# Minibinder variants against a halobacterial Hsp20 protein

The target is an Hsp20/alpha crystallin family protein from Halobacteria, or possibly one domain of it.

Target sequence: MPSATHTTTQFPTRAVHDRSTGRLTVVVDALPAPVDDITVTASSTRVYLRIEQEDTTFERVVSPPVRLEEFTDDREAVYNNGVLTVTVGTERRYGH

Starting binder (78 residues): MSEFEKKLEEKLKKLMKKAEKIIEKGKEQGEEVKGVEVRFGFDKETNEVIVIVRLEIVDKNTGKPKYVLLNVTLPVEQ

Predicted starting complex, target first:
């Protein structure tokens, strides 16, 4: 393995929506980013991911996977061993 | 207190309760909270105030850290 490799632009990302529990899980392989370079926020309409790099920035926006659903306040991200795992609840948006 | 401030306070209270539960669960699993950081921000695209709480949690047996990030967002309406 080359020790001098400067890979600055690729952070593999996968998303899984569990409809039985109403949860979206987004997993990002963010190694070797230090946690201080990572921003994760969630609102009712999006999950926002940002990872700062030496000379570029990785950004991703994830919208609710089902139309007429939104994200809940049940939100959490864990960064462990270079893997960022974002879990957010989903629920159906009600009109009257 | 304004309606915005009341709503933000309610969201922050829920956030801190969630953080407390994570900390207590971690103790049962051999983890310790090493640090807590609070950051404030504003998202101009969504016009929202953002509060982020980051927990630095270490495994007592390995000393390896993990981080838990929690957030609340609240739209500023005008």
């Amino acid at each position: 393995m080359p020790s001098a490799t400067h890979t600055t632009t690729q952070f593999p990302t996968r998303a899984v929506h569990d409809r039985s529990t109403g949860r979206l899980t987004v997993v990002v392989d963010a190694l070797p980013a230090p946690v201080d370079d990572i921003t994760v926020t969630a609102s009712s309409t999006r999950v926002y991911l940002r990872i700062e790099q030496e000379d570029t920035t990785f950004e991703r926006v994830v919208s609710p996977p089902v139309r007429l659903e939104e994200f809940t306040d049940d939100r959490e991200a864990v960064y462990n061993n270079g893997v960022l795992t974002v879990t957010v609840g989903t629920e159906r948006r009600y009109g009257h | 207190m304004s309606e915005f401030e009341k709503k933000l306070e309610e969201k922050l209270k829920k956030l801190m309760k969630k953080a407390e539960k994570i900390i207590e669960k971690g103790k049962e699993q051999g983890e310790e909270v090493k640090g807590v950081e609070v950051r404030f921000g504003f998202d101009k695209e969504t016009n929202e105030v953002i509060v982020i709480v980051r927990l630095e949690i270490v495994d007592k047996n390995t000393g390896k850290p993990k981080y838990v990030l929690l957030n609340v967002t609240l739209p500023v309406e005008q």

The site spanned target Val35 to Arg46 and Asp73 to Leu84. The binder's third strand paired with target Ala77 and Tyr79, while its helix offered lysines to target Asp73 and Asp74.

All structures and binding outcomes were computed, not measured. Each variant carried swaps in the binder and was compared with the reference, the best design up to that point.

## 1. D43T + L69W

In the D43T + L69W variant, the predicted bond with the target was stronger than in the starting design. Binder Leu69 had packed only against target Ala77, whereas tryptophan also reached Val35, Ile38, Tyr79 and Leu84. Covering this hydrophobic patch probably outweighed losing binder Asp43's salt bridge to target Arg46. The variant became the reference.

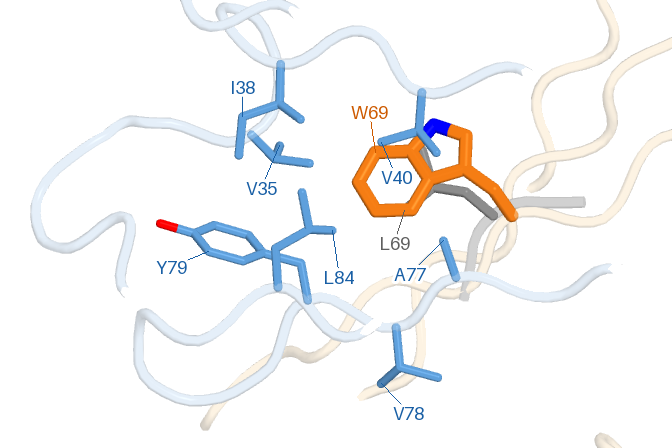
L69W (old side chain gray, new orange) among target Val35, Ile38, Ala77, Tyr79 and Leu84 (blue). Only one of the repeated predictions is pictured each time, with dashes for its possible hydrogen bonds; only those that persist from model to model count as bonds in the text.

## 2. P65Q + T73Y

With P65Q + T73Y, predicted affinity fell sharply. Binder Pro65 had only grazed target Asn80, while Thr73 had hydrogen-bonded to target Arg75. Tyrosine may have been too bulky there, but the variant could not be placed reliably, so its contacts were unknown.

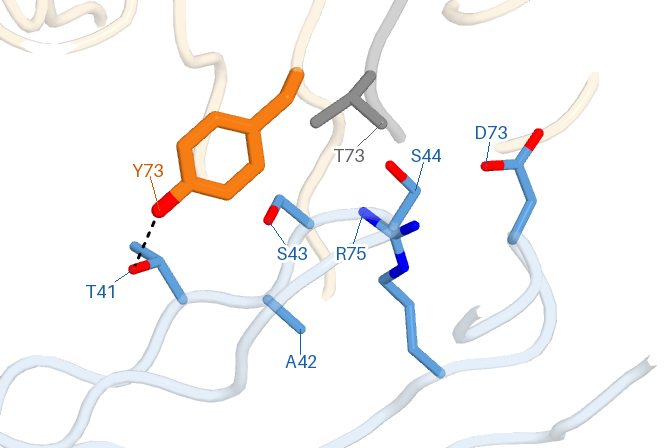
T73Y near target Ser43 and Arg75.

## 3. I22L + I52P

In the I22L + I52P variant, predicted recognition of the target was poorer. Either residue at binder position 22 merely brushed target Glu76, but Pro52 lost isoleucine's packing against target Thr41. Proline lacks a backbone NH and may also have disturbed the binder's second strand.

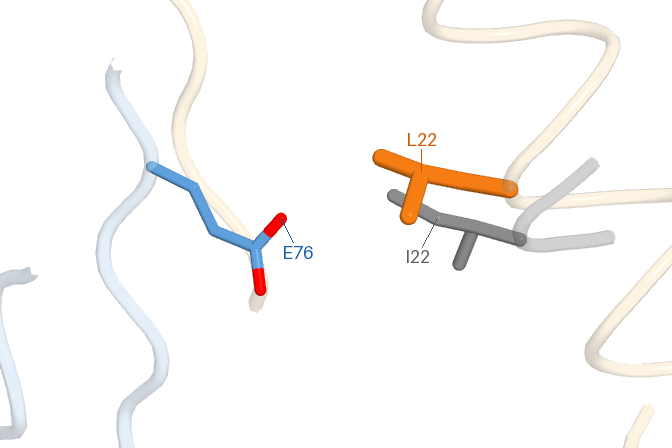
I22L near target Glu76.

## 4. K18Q + E45D + R54E

The K18Q + E45D + R54E variant was predicted to bind far more weakly. Binder Lys18 had formed salt bridges with target Asp74 and Glu76, Glu45 with target Arg46, and Arg54 with target Asp36. All were lost, and binder Trp69 packed less fully. Glu54 may also have been repelled by the acidic site.

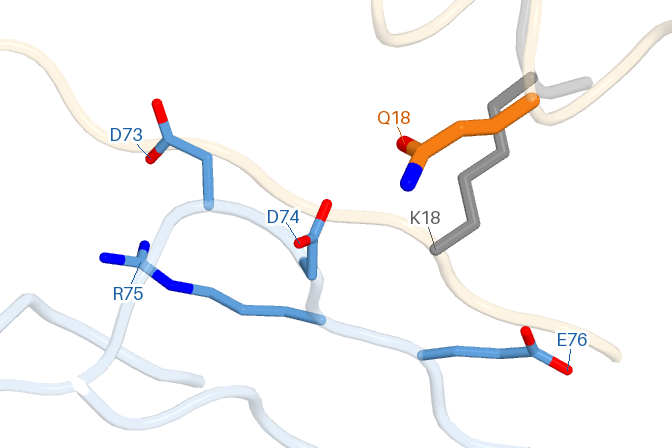
K18Q near target Asp73, Asp74 and Glu76.

## 5. K18R + T73S

Through K18R + T73S, predicted affinity rose. Binder Arg18 traded lysine's salt bridges for a hydrogen bond to the backbone of target Asp73, and the smaller Ser73 kept threonine's bond to target Arg75. Binder Glu48 gained hydrogen bonds to target Ser44, suggesting a closer fit along that loop. Both swaps were kept.

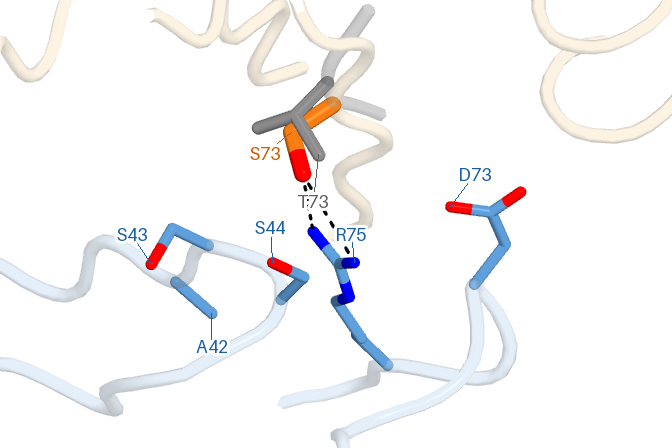
T73S near target Ser43, Ser44 and Arg75.

## 6. K21R + W69M

In the K21R + W69M variant, modelled recognition was poorer. Binder position 21 made no lasting contact either way. Met69 held on to target Ala77 but left the rest of tryptophan's patch, and binder Glu48 lost its bonds to target Ser44. These losses may together explain the decline.

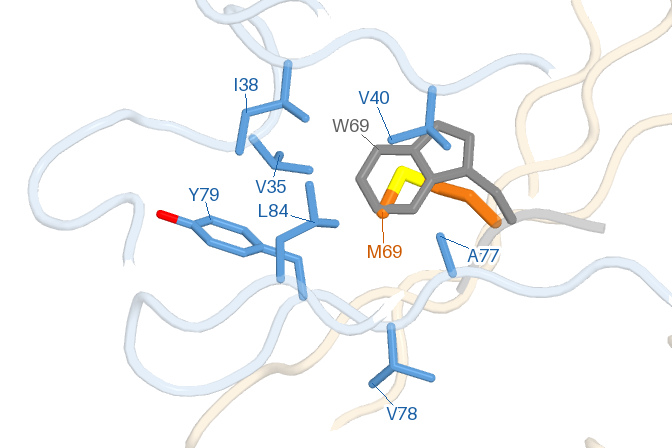
W69M among target Val35, Ile38, Ala77 and Tyr79.

## 7. T43D + N71L + V72T

In the T43D + N71L + V72T variant, the computed bond with the target was stronger. Binder Leu71 gave up asparagine's hydrogen bond to target Ala42, but packed across target Val40, Thr41, Ala42, Arg75 and Glu76 and paired with the Arg75 backbone. Binder Thr72 added a hydrogen bond to target Asp73, and the restored Asp43 engaged target Ser43 and Arg46. Any of the three could have helped, and all entered the reference.

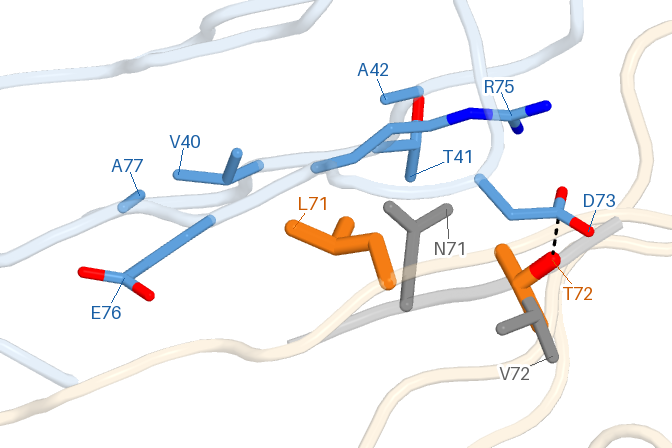
N71L + V72T near target Val40, Ala42, Asp73 and Arg75.

## 8. I50L + L71I

With I50L + L71I, predicted affinity held steady. Binder Leu50 stayed on target Thr41 while exchanging Ala42 for Ser43. Binder Ile71 packed less widely than leucine but still covered target Val40 to Ala42, which apparently sufficed. The reference was unchanged.

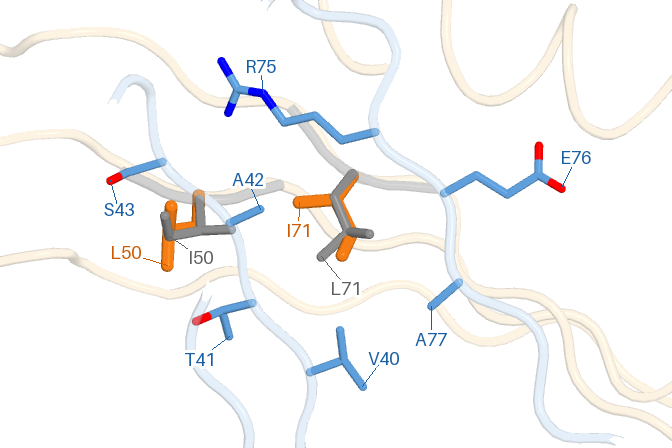
I50L + L71I beside target Val40, Thr41, Ala42 and Ser43.

## 9. K11R + L70Y + L71K

In the K11R + L70Y + L71K variant, predicted recognition was much poorer. Binder Arg11 lost lysine's salt bridge to target Asp73, though Tyr70 gained packing against target Glu76. Binder Lys71 packed only against target Val40 and Thr41, and Trp69 lost Ile38 and Val40 of the target. A charge on this largely nonpolar surface was plausibly costly.

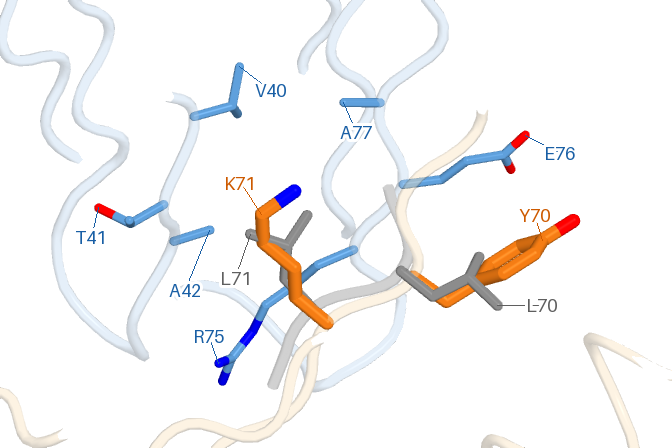
L70Y + L71K near target Val40, Thr41 and Glu76.

## 10. W69M + L71M

The W69M + L71M variant was predicted to bind about as strongly as the reference and was not adopted. Binder Met71 reproduced leucine's contacts, while Met69 again packed only against target Ala77. The contacts did not explain this tolerance, though the fuller packing at position 71 since variant 6 may have made tryptophan less important.

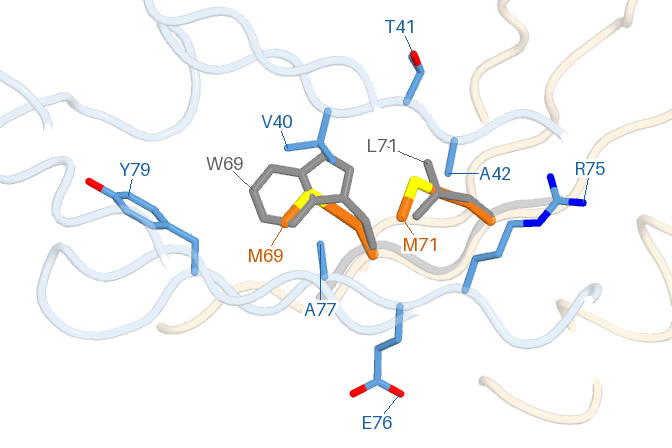
W69M + L71M near target Val40, Ala42, Ala77 and Tyr79.

## 11. E48N + L71F

Through E48N + L71F, expected affinity fell. Binder Asn48 lost glutamate's hydrogen bonds to target Ser44. Binder Phe71 kept leucine's partners and added target Ala77, but Ile50 lost target Thr41 and Trp69 lost target Ile38. The ring may have crowded its neighbours, although either swap could have been responsible.

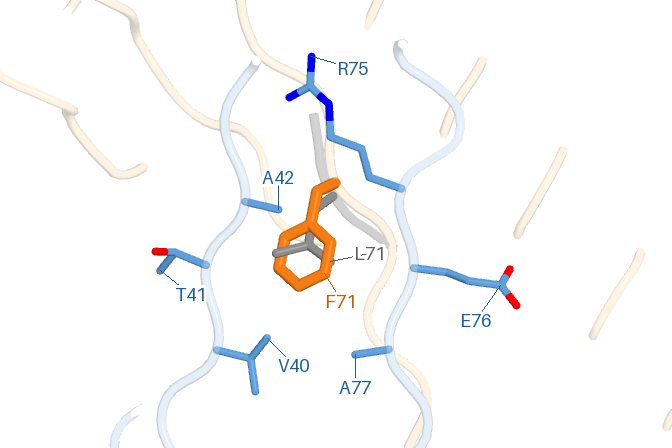
L71F among target Val40, Thr41, Arg75 and Ala77.

## 12. E48H + I50N + T72V

In the E48H + I50N + T72V variant, modelled recognition was far poorer. Binder His48 lost the bonds to target Ser44, polar Asn50 kept target Thr41 but not Ala42, and Val72 had no hydroxyl for target Asp73. Binder Asp43 also left target Ser43, suggesting that this whole edge had loosened.

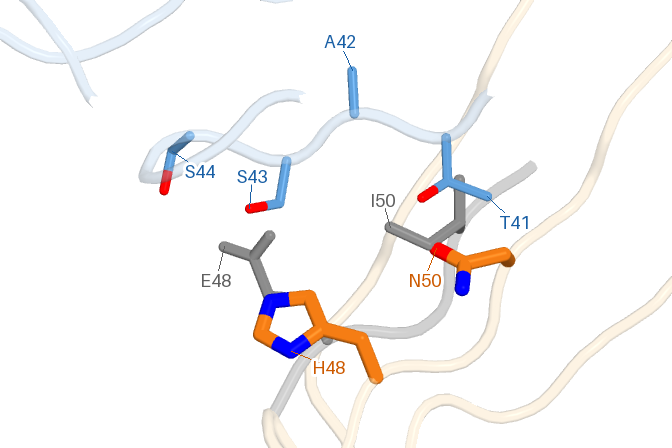
E48H + I50N beside target Thr41, Ala42, Ser43 and Ser44.

## 13. T46Y + K64R

In the T46Y + K64R variant, the predicted bond was about as strong as in the reference, which stayed in place. Binder Tyr46 rested on target Thr45, which threonine had only skimmed, and Arg64 remained as marginal to target Asn81 as lysine. Both positions seemed peripheral.

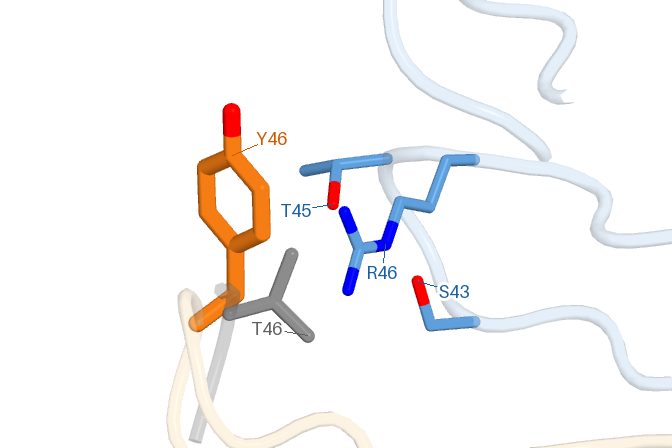
T46Y near target Thr45 and Arg46.

## 14. I50V + L71I + T72D

With I50V + L71I + T72D, computed affinity held steady, and the swaps were dropped. Binder Val50 kept target Ala42 but not Thr41, and Ile71 still covered target Val40 to Ala42. Binder Asp72 replaced a hydrogen bond to target Asp73 with a like-charge approach, perhaps offset by its new salt bridge to target Arg75.

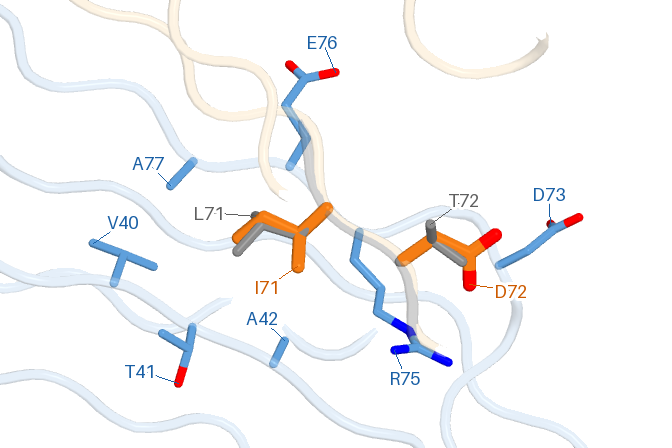
L71I + T72D near target Val40, Asp73 and Arg75.

## 15. D43E + I50M

In the D43E + I50M variant, predicted recognition roughly equalled that of the reference, which was retained. Binder Glu43 still touched target Ser43 but lost aspartate's hydrogen bond and salt bridge. Binder Glu45 took over the bridge to target Arg46, and Met50 extended isoleucine's packing to target Ser43, possibly compensating.

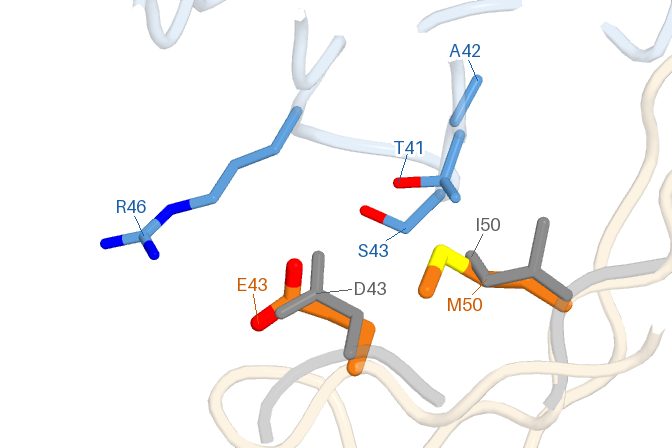
D43E + I50M near target Thr41, Ser43 and Arg46.

## 16. E48R + I50T

The E48R + I50T variant was predicted to bind far more weakly. It reversed the charge of the binder residue holding target Ser44 and put a polar group against target Thr41 and Ala42. Either could have hurt, but the modelled complex was too uncertain to show new contacts.

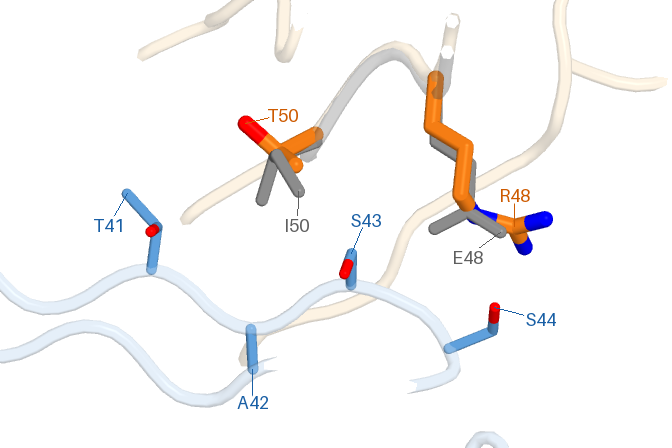
E48R + I50T laid onto the reference pose, beside target Thr41, Ala42 and Ser44.

## 17. R18Y + E45D

Through R18Y + E45D, predicted affinity held steady, and neither swap was kept. Binder Tyr18 lost arginine's bonds to target Asp73, Asp74 and Glu76, while Asp45 formed a salt bridge with target Arg46, which glutamate had only packed against. Either these changes cancelled or the charge at position 18 mattered little.

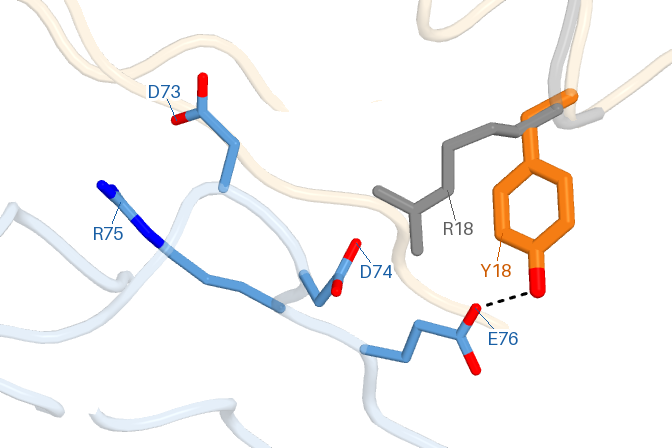
R18Y near target Asp73, Asp74 and Glu76.

## Final design

Variant 7 was the best overall, with a confidently modelled interface and far better predicted binding than the start. Its net changes were K18R + L69W + N71L + V72T + T73S.

Final sequence: MSEFEKKLEEKLKKLMKRAEKIIEKGKEQGEEVKGVEVRFGFDKETNEVIVIVRLEIVDKNTGKPKYVWLLTSLPVEQ

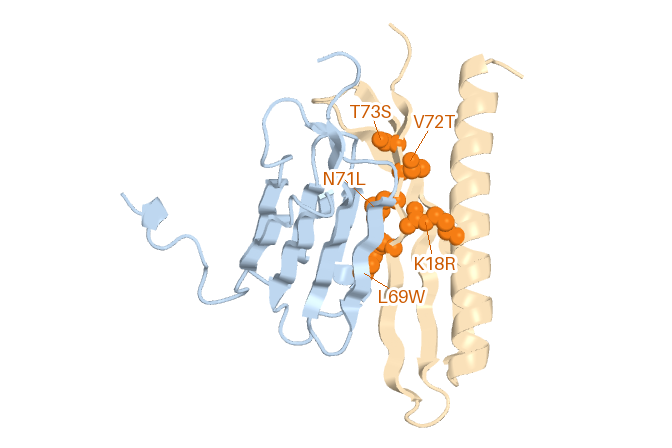
The final complex, with the target pale blue, the binder pale orange and side chains differing from the start as orange spheres.

## What the target wants from a binder

The predictions favored a strand whose positions 67, 69 and 71 paired with the backbone of target Tyr79, Ala77 and Arg75. Tryptophan at binder position 69 covered the hydrophobic patch most fully, though methionine was tolerated alongside Met71. Binder positions 50 and 71 suited aliphatic side chains or methionine against target Val40 to Ala42.

Around this core, the favored design used binder Glu48 for target Ser44 and small hydroxyl residues at 72 and 73 for target Asp73 and Arg75. Binder Lys11, Arg18 and Asp43 complemented nearby target charges, but each of their salt bridges was lost in some variant with no net predicted penalty.

The predictions disfavored replacing binder Glu48, as well as polar residues at 50, proline at 52, glutamate at 54, lysine or phenylalanine at 71 and tyrosine at 73. Every variant combined swaps, so these individual preferences remain inferences.